Side-chain changes in a minibinder against a YdhG-like protein

The target was a bacterial YdhG-like domain-containing protein.

Target sequence: MAKNKTRATTNSVADFIDQIPDEQKKTDSLRLVEIMSEITGQPAILWGPSIIGFGSYHYKYASGHEGDAPLIGFSPRKTAISLYICSCDEDSEKSNLAGLGKFKMSKACVYIKRLSDINADMLSNIIKESIASVKRKYP

Starting binder sequence: SNMEKYYKFLDKLSKFGMVPVAAFLDQAIEAYEDSGGKEDLDDVFSRTVKLFKKMDYEFSEEEISLQREALFALFGLN

Predicted complex (target, then binder):
């Protein structure tokens, strides 16, 4: 039936999180859904095999490459949780992660072991800054 | 270092949607490390591309090329 697409997508995130074997990571994932959905006003959607994303934007470059990506999101992994909250491209303001807590960073994302290692208020501010940066670049 | 080369390719990738790029690389890295580095990295890479496509996410040819270069640079196989 035509109604299954959106509800199946939402259920896919719930099923994905339910299948996480590590209880701390499952609990942290549920909390991240609450935080990110509240800030974006958007439901959690599963992008690809493991990205729990919130909102979307379309990118297109002069080379002709284009696609869609979530505004923000996260992926629970075996050894960490990947937080997609950085604006690390050369044309955007870089995120200031001072005061966030215990994390590792790549150009693509922030890695945390557990949500309790970071400051929730700082996380919320960084998420808002990331969304604002993306919206400035891809209005 | 391998990490520096990895980051240089990530800089080139930063013009694309970085969330799917980051997730792709994390997926491939995890799969390769799960094999203890014994599986052929090209096979891991190809399988990861197929997995994302099966899950309705398809990367451009330029993204695929740069993602491969980043992955191989990280493990010192370029």
């Amino acid at each position: 039936m035509a109604k299954n697409k959106t509800r199946a997508t939402t259920n896919s995130v719930a099923d994905f999180i339910d299948q996480i074997p590590d209880e701390q990571k499952k609990t942290d994932s549920l909390r991240l859904v609450e935080i990110m959905s509240e800030i974006t006003g958007q439901p959690a959607i599963l992008w690809g095999p493991s990205i729990i994303g919130f909102g979307s934007y379309h990118y297109k470059y002069a080379s002709g490459h284009e696609g869609d990506a979530p505004l923000i999101g996260f992926s629970p992994r075996k050894t960490a949780i990947s937080l997609y909250i950085c604006s690390c491209d050369e044309d955007s303001e870089k995120s200031n992660l001072a005061g966030l807590g215990k994390f590792k960073m790549s150009k693509a994302c922030v890695y945390i072991k557990r949500l309790s290692d970071i400051n929730a208020d700082m996380l919320s501010n960084i998420i808002k800054e990331s969304i604002a940066s993306v919206k400035r670049k891809y209005p | 270092s391998n990490m520096e080369k990895y980051y240089k390719f990530l800089d080139k990738l930063s013009k694309f949607g970085m969330v799917p790029v980051a997730a792709f690389l994390d997926q491939a890295i995890e799969a390769y490390e799960d094999s203890g580095g014994k599986e052929d990295l090209d096979d891991v890479f190809s399988r990861t591309v197929k997995l994302f496509k099966k899950m309705d996410y398809e990367f451009s040819e330029e993204e695929i090329s740069l993602q491969r270069e980043a992955l191989f640079a990280l493990f010192g196989l370029n």

All structures and binding changes described here were predicted by computation, and none was measured.

The first trial made the binder changes K15→R, F16→Y and D26→A, and predicted affinity stayed about the same. At the end of helix 1, R15 lay against target Y61 as the lysine had, while Y16 in the following loop kept target Y59 and Y61 but lost H65. In helix 2, alanine gave up the aspartate's hydrogen bonds to target S82 and Y111 and touched R77 instead. Those bonds were apparently dispensable or compensated in this combination. The starting binder remained the parent sequence.

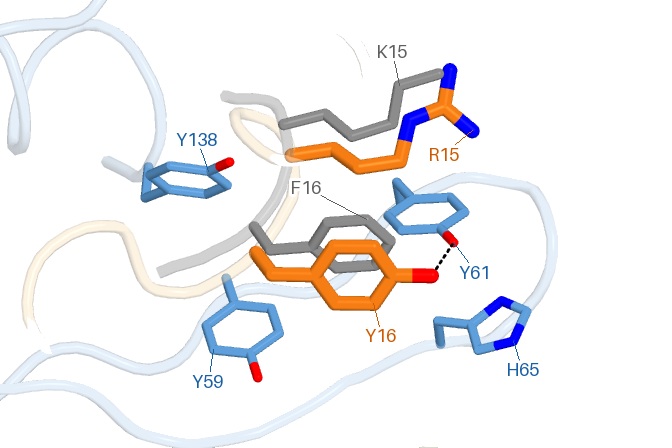
F16→Y and K15→R are shown with old side chains in gray, new ones in orange, and target Y59, Y61, H65 and Y138 in blue. Only one of the repeated predictions is pictured each time, with dashes for its possible hydrogen bonds; only those that persist from model to model count as bonds in the text.

S14→Y with A23→Y was predicted to impair binding. Binder S14, in helix 1, had only grazed target E90 and K137, whereas A23, in helix 2, had rested against I51 and Y84. A tyrosine may have been too large for the alanine's place, but the variant could not be positioned reliably, and neither change was tested alone.

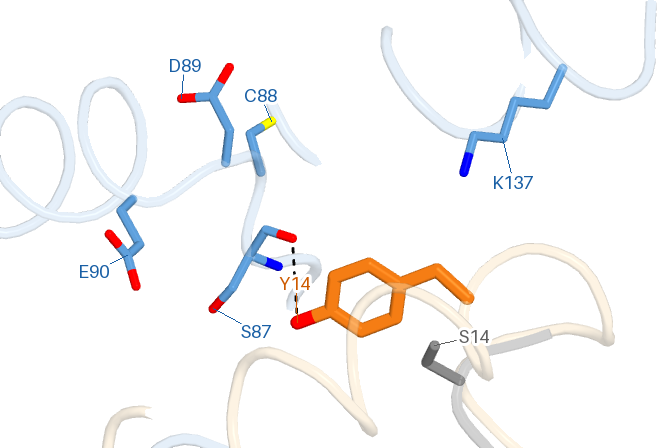
S14→Y is shown near target S87, C88, D89, E90 and K137.

The next trial paired M18→I with A23→Q, and it too ranked lower. Binder M18 had contacted target A108 from the start of helix 2, and its replacement's contacts were uncertain, as was the whole complex. Both variants that enlarged residue 23 had fared poorly, which suggested limited room there, although each carried a second change.

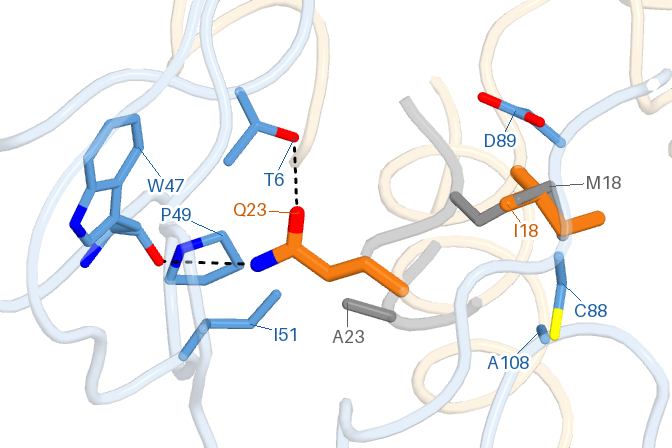
A23→Q and M18→I are shown with target residues including W47, P49, I51 and A108.

F16→Y alone left predicted affinity essentially unchanged. The ring still met target Y59 and Y61, though its contact with H65 and the backbone hydrogen bond to Y61 disappeared. Elsewhere, binder S60 gained a hydrogen bond to Y61, and binder A23 lost its backbone bond to target R77. In this background, the aromatic patch seemed to accept either ring.

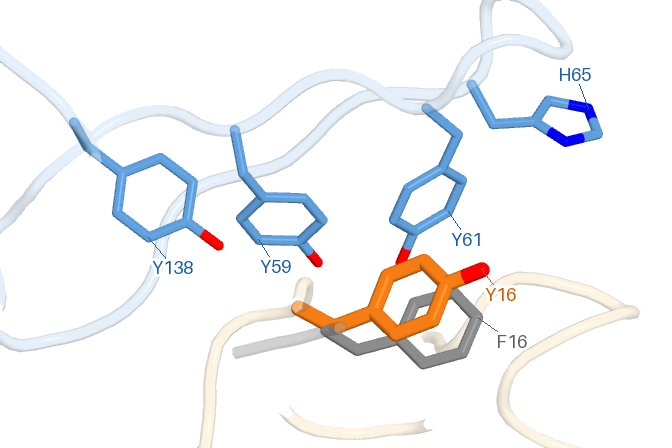
F16→Y is shown among target Y59, Y61, H65 and Y138.

Y7→R and S14→A, both in helix 1, ranked about level with the parent sequence. The tyrosine had leaned on target K107, but the arginine found no lasting partner, and residue 14 stayed at the fringe of the interface. Neither original side chain appeared essential.

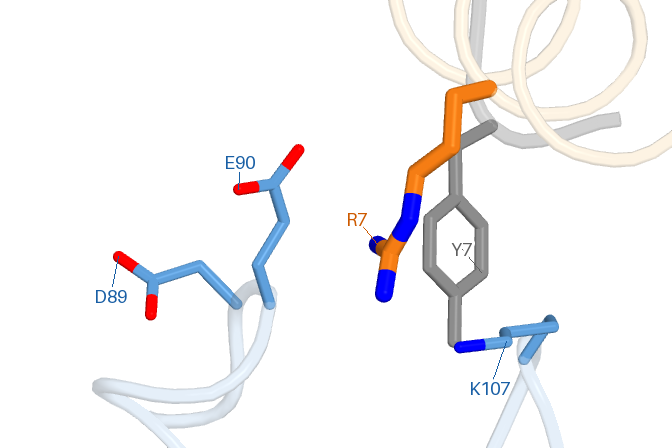
Y7→R is shown near target D89, E90 and K107, with the old binder overlaid on the new pose.

With F16→Q and Y57→A, predicted affinity decreased sharply. Both changes removed aromatic rings from binder loops: F16 had covered target Y59, Y61 and H65, and binder Y57 had lain against target W47 while hydrogen bonding to the backbone of D68. No dependable binding arrangement emerged. Lost ring packing was a plausible cause, with each position's share unknown.

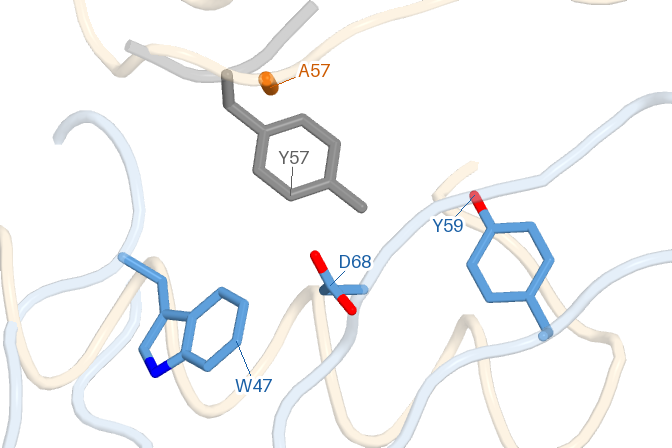
Binder Y57→A is overlaid on the earlier pose beside target W47, Y59 and D68.

The combination F16→V, V19→W and D34→M ranked lower, and its placement on the target was uncertain. It shrank the side chain facing the target's tyrosines, put a bulky ring where binder V19 had fitted against target P70 and Y84, and removed the charge with which helix 2 had formed a salt bridge to target K78. Any of these could have contributed.

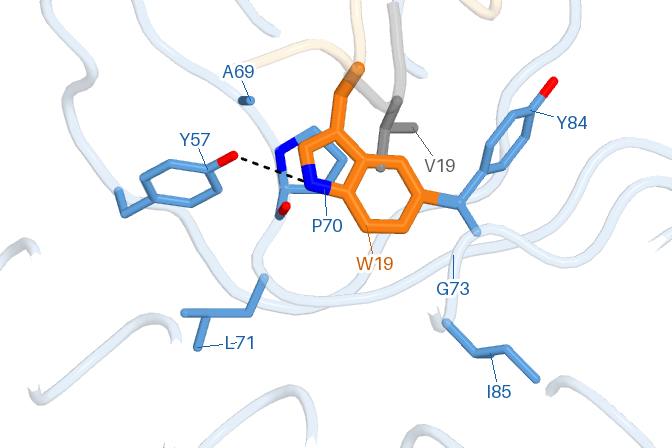
V19→W is shown with target residues including A69, P70, L71, Y84 and I85.

L10→P, Y57→R and E62→D together were predicted to impair binding severely. Binder L10 had touched target K107, and proline, lacking an amide hydrogen, could have disrupted helix 1. Arginine replaced the ring beside target W47 with a flexible, charged chain, while E62 in helix 4 had hardly reached the target. Without a trustworthy structure of the new complex, these explanations remained tentative.

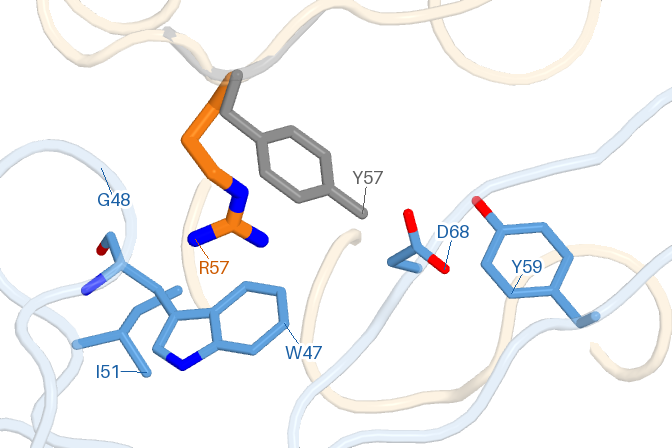
Binder Y57→R is overlaid on the earlier pose beside target W47, G48, I51, Y59 and D68.

D11→E with A22→Q made no appreciable difference to predicted binding. The longer acid in helix 1 preserved the salt bridge to target K107. In helix 2, glutamine lost the alanine's contact with target Y84 but reached C109 and formed hydrogen bonds to S106 and Y111. Such bonds may only have repaid the cost of taking a polar group out of water. The parent sequence was still the starting binder.

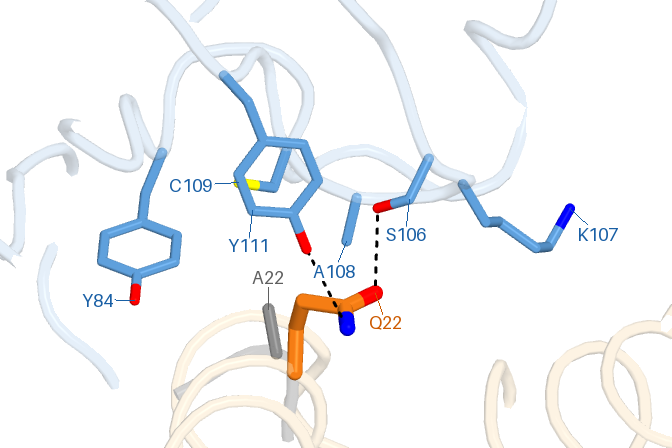
A22→Q is shown with target Y84, S106, K107, A108, C109 and Y111.

The single change M55→N was predicted to improve binding. At the end of helix 3, asparagine lay against target G48 and P49 just as methionine had, while nearby binder Y57 gained contacts with target T6 and G48. The shorter, polar side chain may have let the adjoining binder loop settle closer to the target. This variant became the parent sequence.

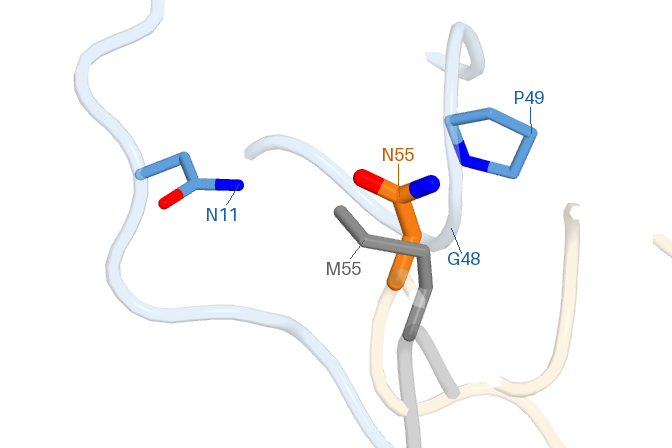
M55→N is shown beside target N11, G48 and P49.

Adding A22→M and Y57→L increased predicted affinity. Binder M22 kept the contact with target Y84, and binder M18 regained one with A108. L57 stayed against target T6 and G48 but no longer reached W47. Methionine's larger nonpolar surface may have suited the Y84 ring, though the contacts did not clearly explain the gain or assign it to either change. Both were carried into the new parent sequence.

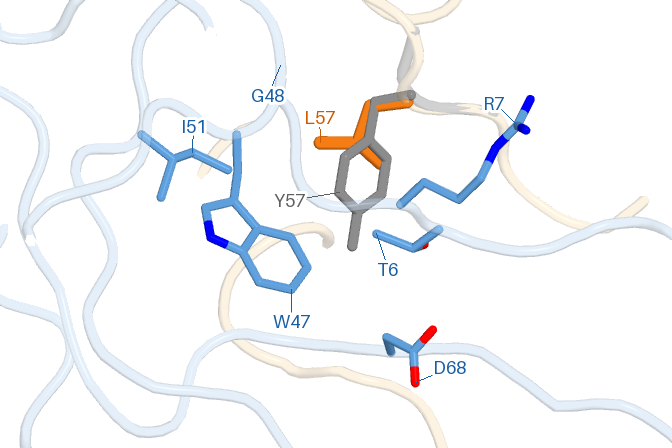
Binder Y57→L is shown with target T6, R7, W47, G48, I51 and D68.

A trial of Y7→T, F52→W and N55→L ranked far lower. Threonine lost the tyrosine's contact with target K107. In helix 3, W52 extended from target P49 to I51, and L55 still met G48 and P49, while binder Q27 lost its hydrogen bond to target R77. Because removal of Y7 had been tolerated earlier, the added bulk at 52 or the return to a nonpolar residue at 55 seemed the likelier cause.

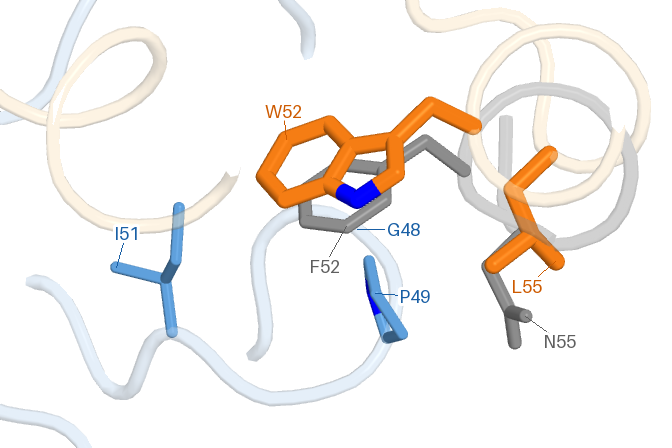
N55→L and F52→W are shown beside target G48, P49 and I51.

Q27→D on its own greatly decreased predicted affinity. From helix 2, the glutamine had both lain along target R77 and hydrogen bonded to it. An acid might seem a natural partner for arginine, but aspartate is shorter and less favorable in a helix. Reach or helix stability may therefore have outweighed charge, although the variant gave no reliable complex in which to check this.

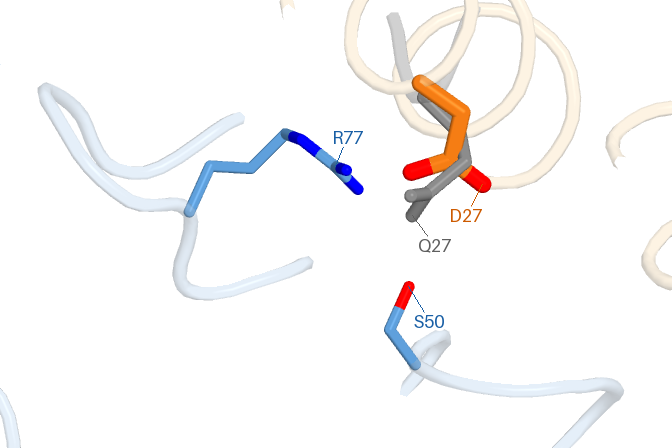
Q27→D is overlaid on the earlier pose beside target S50 and R77.

D11→S with F16→Y was predicted to impair binding strongly, and the bound arrangement was left unresolved. Serine could not replace the salt bridge from binder D11 to target K107. Since F16→Y, facing target Y59 and H65, had been neutral alone, suspicion fell on the lost charge, though that earlier test used a different parent sequence.

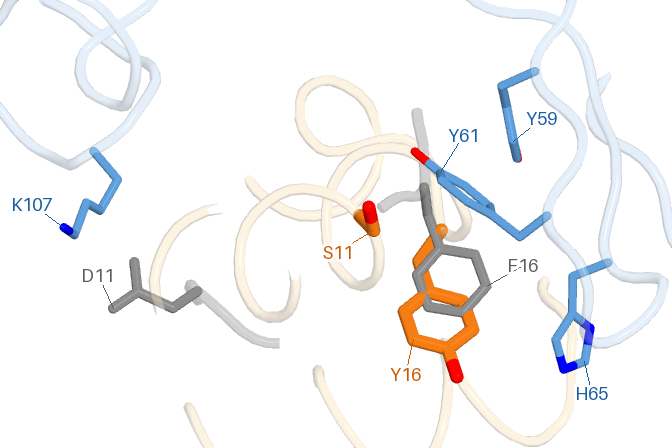
F16→Y and D11→S are overlaid on the earlier pose with target Y59, Y61, H65 and K107.

F9→Y, G17→P and L57→Y together produced a large increase in predicted affinity. Binder residue 9 made no persistent target contact in either form. In the loop before helix 2, G17 had only brushed the surface, whereas proline nestled against target Y57, Y59, Y61 and A69. Its ring plausibly filled space among the tyrosines and stiffened the loop. The binder's restored Y57 recovered target W47, and helix 2 adjusted, with A23 gaining a backbone hydrogen bond to target R77 as E30 lost its salt bridge there. No change could be credited alone, and all three entered the parent sequence.

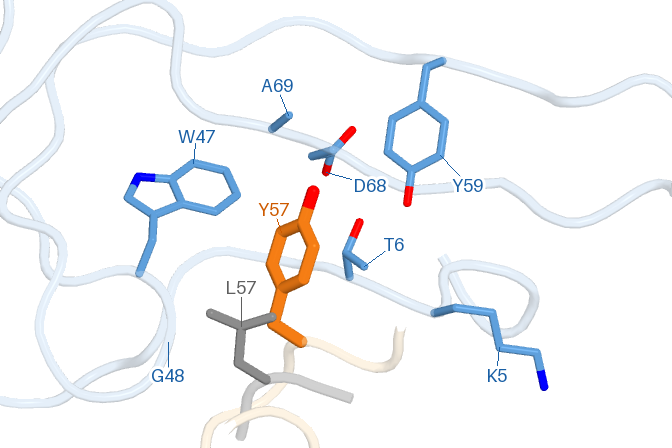
Binder L57→Y is shown with target residues including T6, W47, G48 and D68.

V19→F ranked below this new parent sequence. Valine had fitted among target I51, P70 and Y84, while phenylalanine kept only Y84 and reached toward I85. Along the same helix, binder M22 lost target Y84, and A23 and D26 lost their hydrogen bonds to target R77 and S82, respectively. The larger side chain probably displaced helix 2, in keeping with the earlier variant containing V19→W.

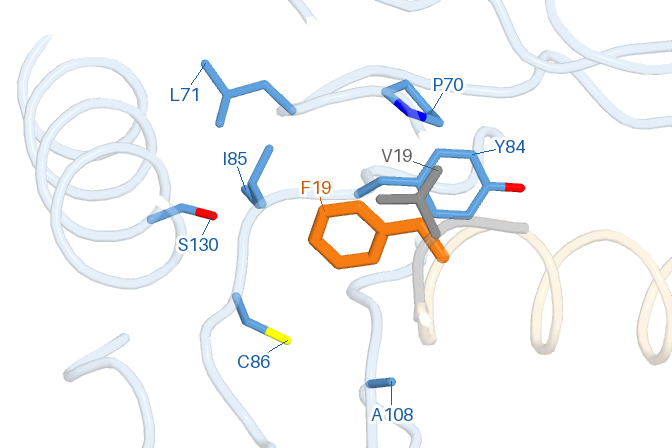
V19→F is shown with target residues including P70, L71, Y84 and I85.

With D11→T and D26→K, predicted affinity fell steeply. Threonine scarcely reached target K107, and the salt bridge was gone. K26 lost the aspartate's hydrogen bonds to target S82 and Y111 and brought a positive charge against R77, while binder E30 lost its hold on target K78. Given that D26→A had been tolerated in the first trial, charge repulsion or the missing acid at 11 seemed a better explanation than the loss of D26's bonds.

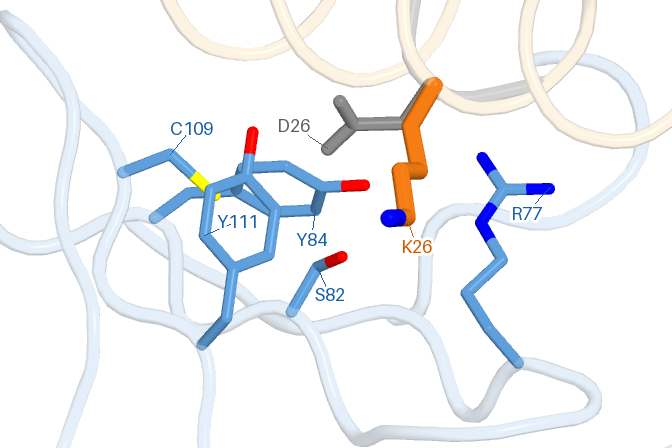
D26→K is shown with target R77, S82, Y84, C109 and Y111.

L51→H left the ranking about where it was. Histidine in helix 3 rested on target P49 as leucine had, suggesting some tolerance at this position. Binder Q27 lost its hydrogen bonds to target S50 and R77 without evident cost, so hydrogen bonding alone probably did not account for the effect of Q27→D. The change was not retained.

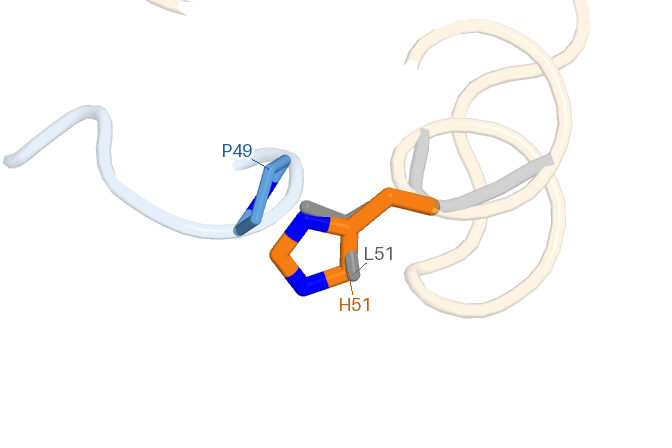
L51→H is shown beside target P49.

The best design overall carried F9→Y, G17→P, A22→M and M55→N, with residue 57 back to tyrosine. It ranked far higher than the starting binder, and its interface was predicted with confidence.

Final binder sequence: SNMEKYYKYLDKLSKFPMVPVMAFLDQAIEAYEDSGGKEDLDDVFSRTVKLFKKNDYEFSEEEISLQREALFALFGLN

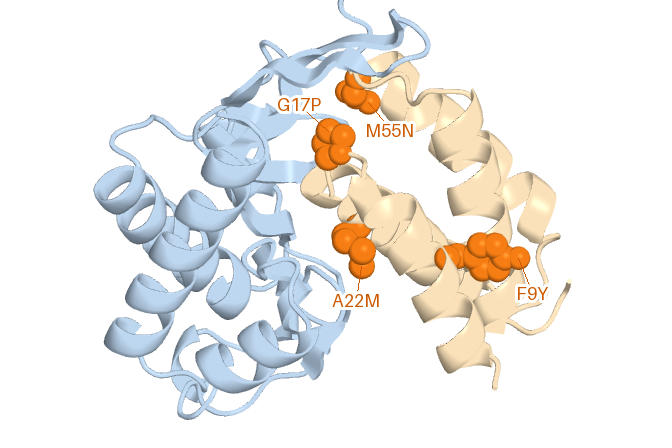
The whole final complex is shown with the target in pale blue, the binder in pale orange, and side chains that differ from the start as orange spheres.

Taken together, the predictions favored a binder whose helix 2 lay closely on the target strands around I51, P70 and Y84, with compact residues at 19 and 23 and room for methionine at 22. Further along, they favored glutamine over aspartate at 27, beside target R77, while binder D26, E30 and D34 faced the polar and basic patch of S82, Y111, R77 and K78. An acid at binder position 11, either aspartate or glutamate, appeared to suit target K107.

Around this core, the highest-ranked design offered an aromatic ring at 16 and proline at 17 to the target's tyrosine cluster, asparagine at 55 to the target's G48 and P49 loop, and tyrosine at 57 to target T6 and W47, although leucine was also accommodated at 57. Single changes argued against a large ring at 19 and aspartate at 27. Less directly, combined changes argued against bulk at 23, a neutral residue at 11, lysine at 26, proline at 10, loss of the ring at 16, alanine or arginine at 57, and tryptophan at 52 together with leucine at 55.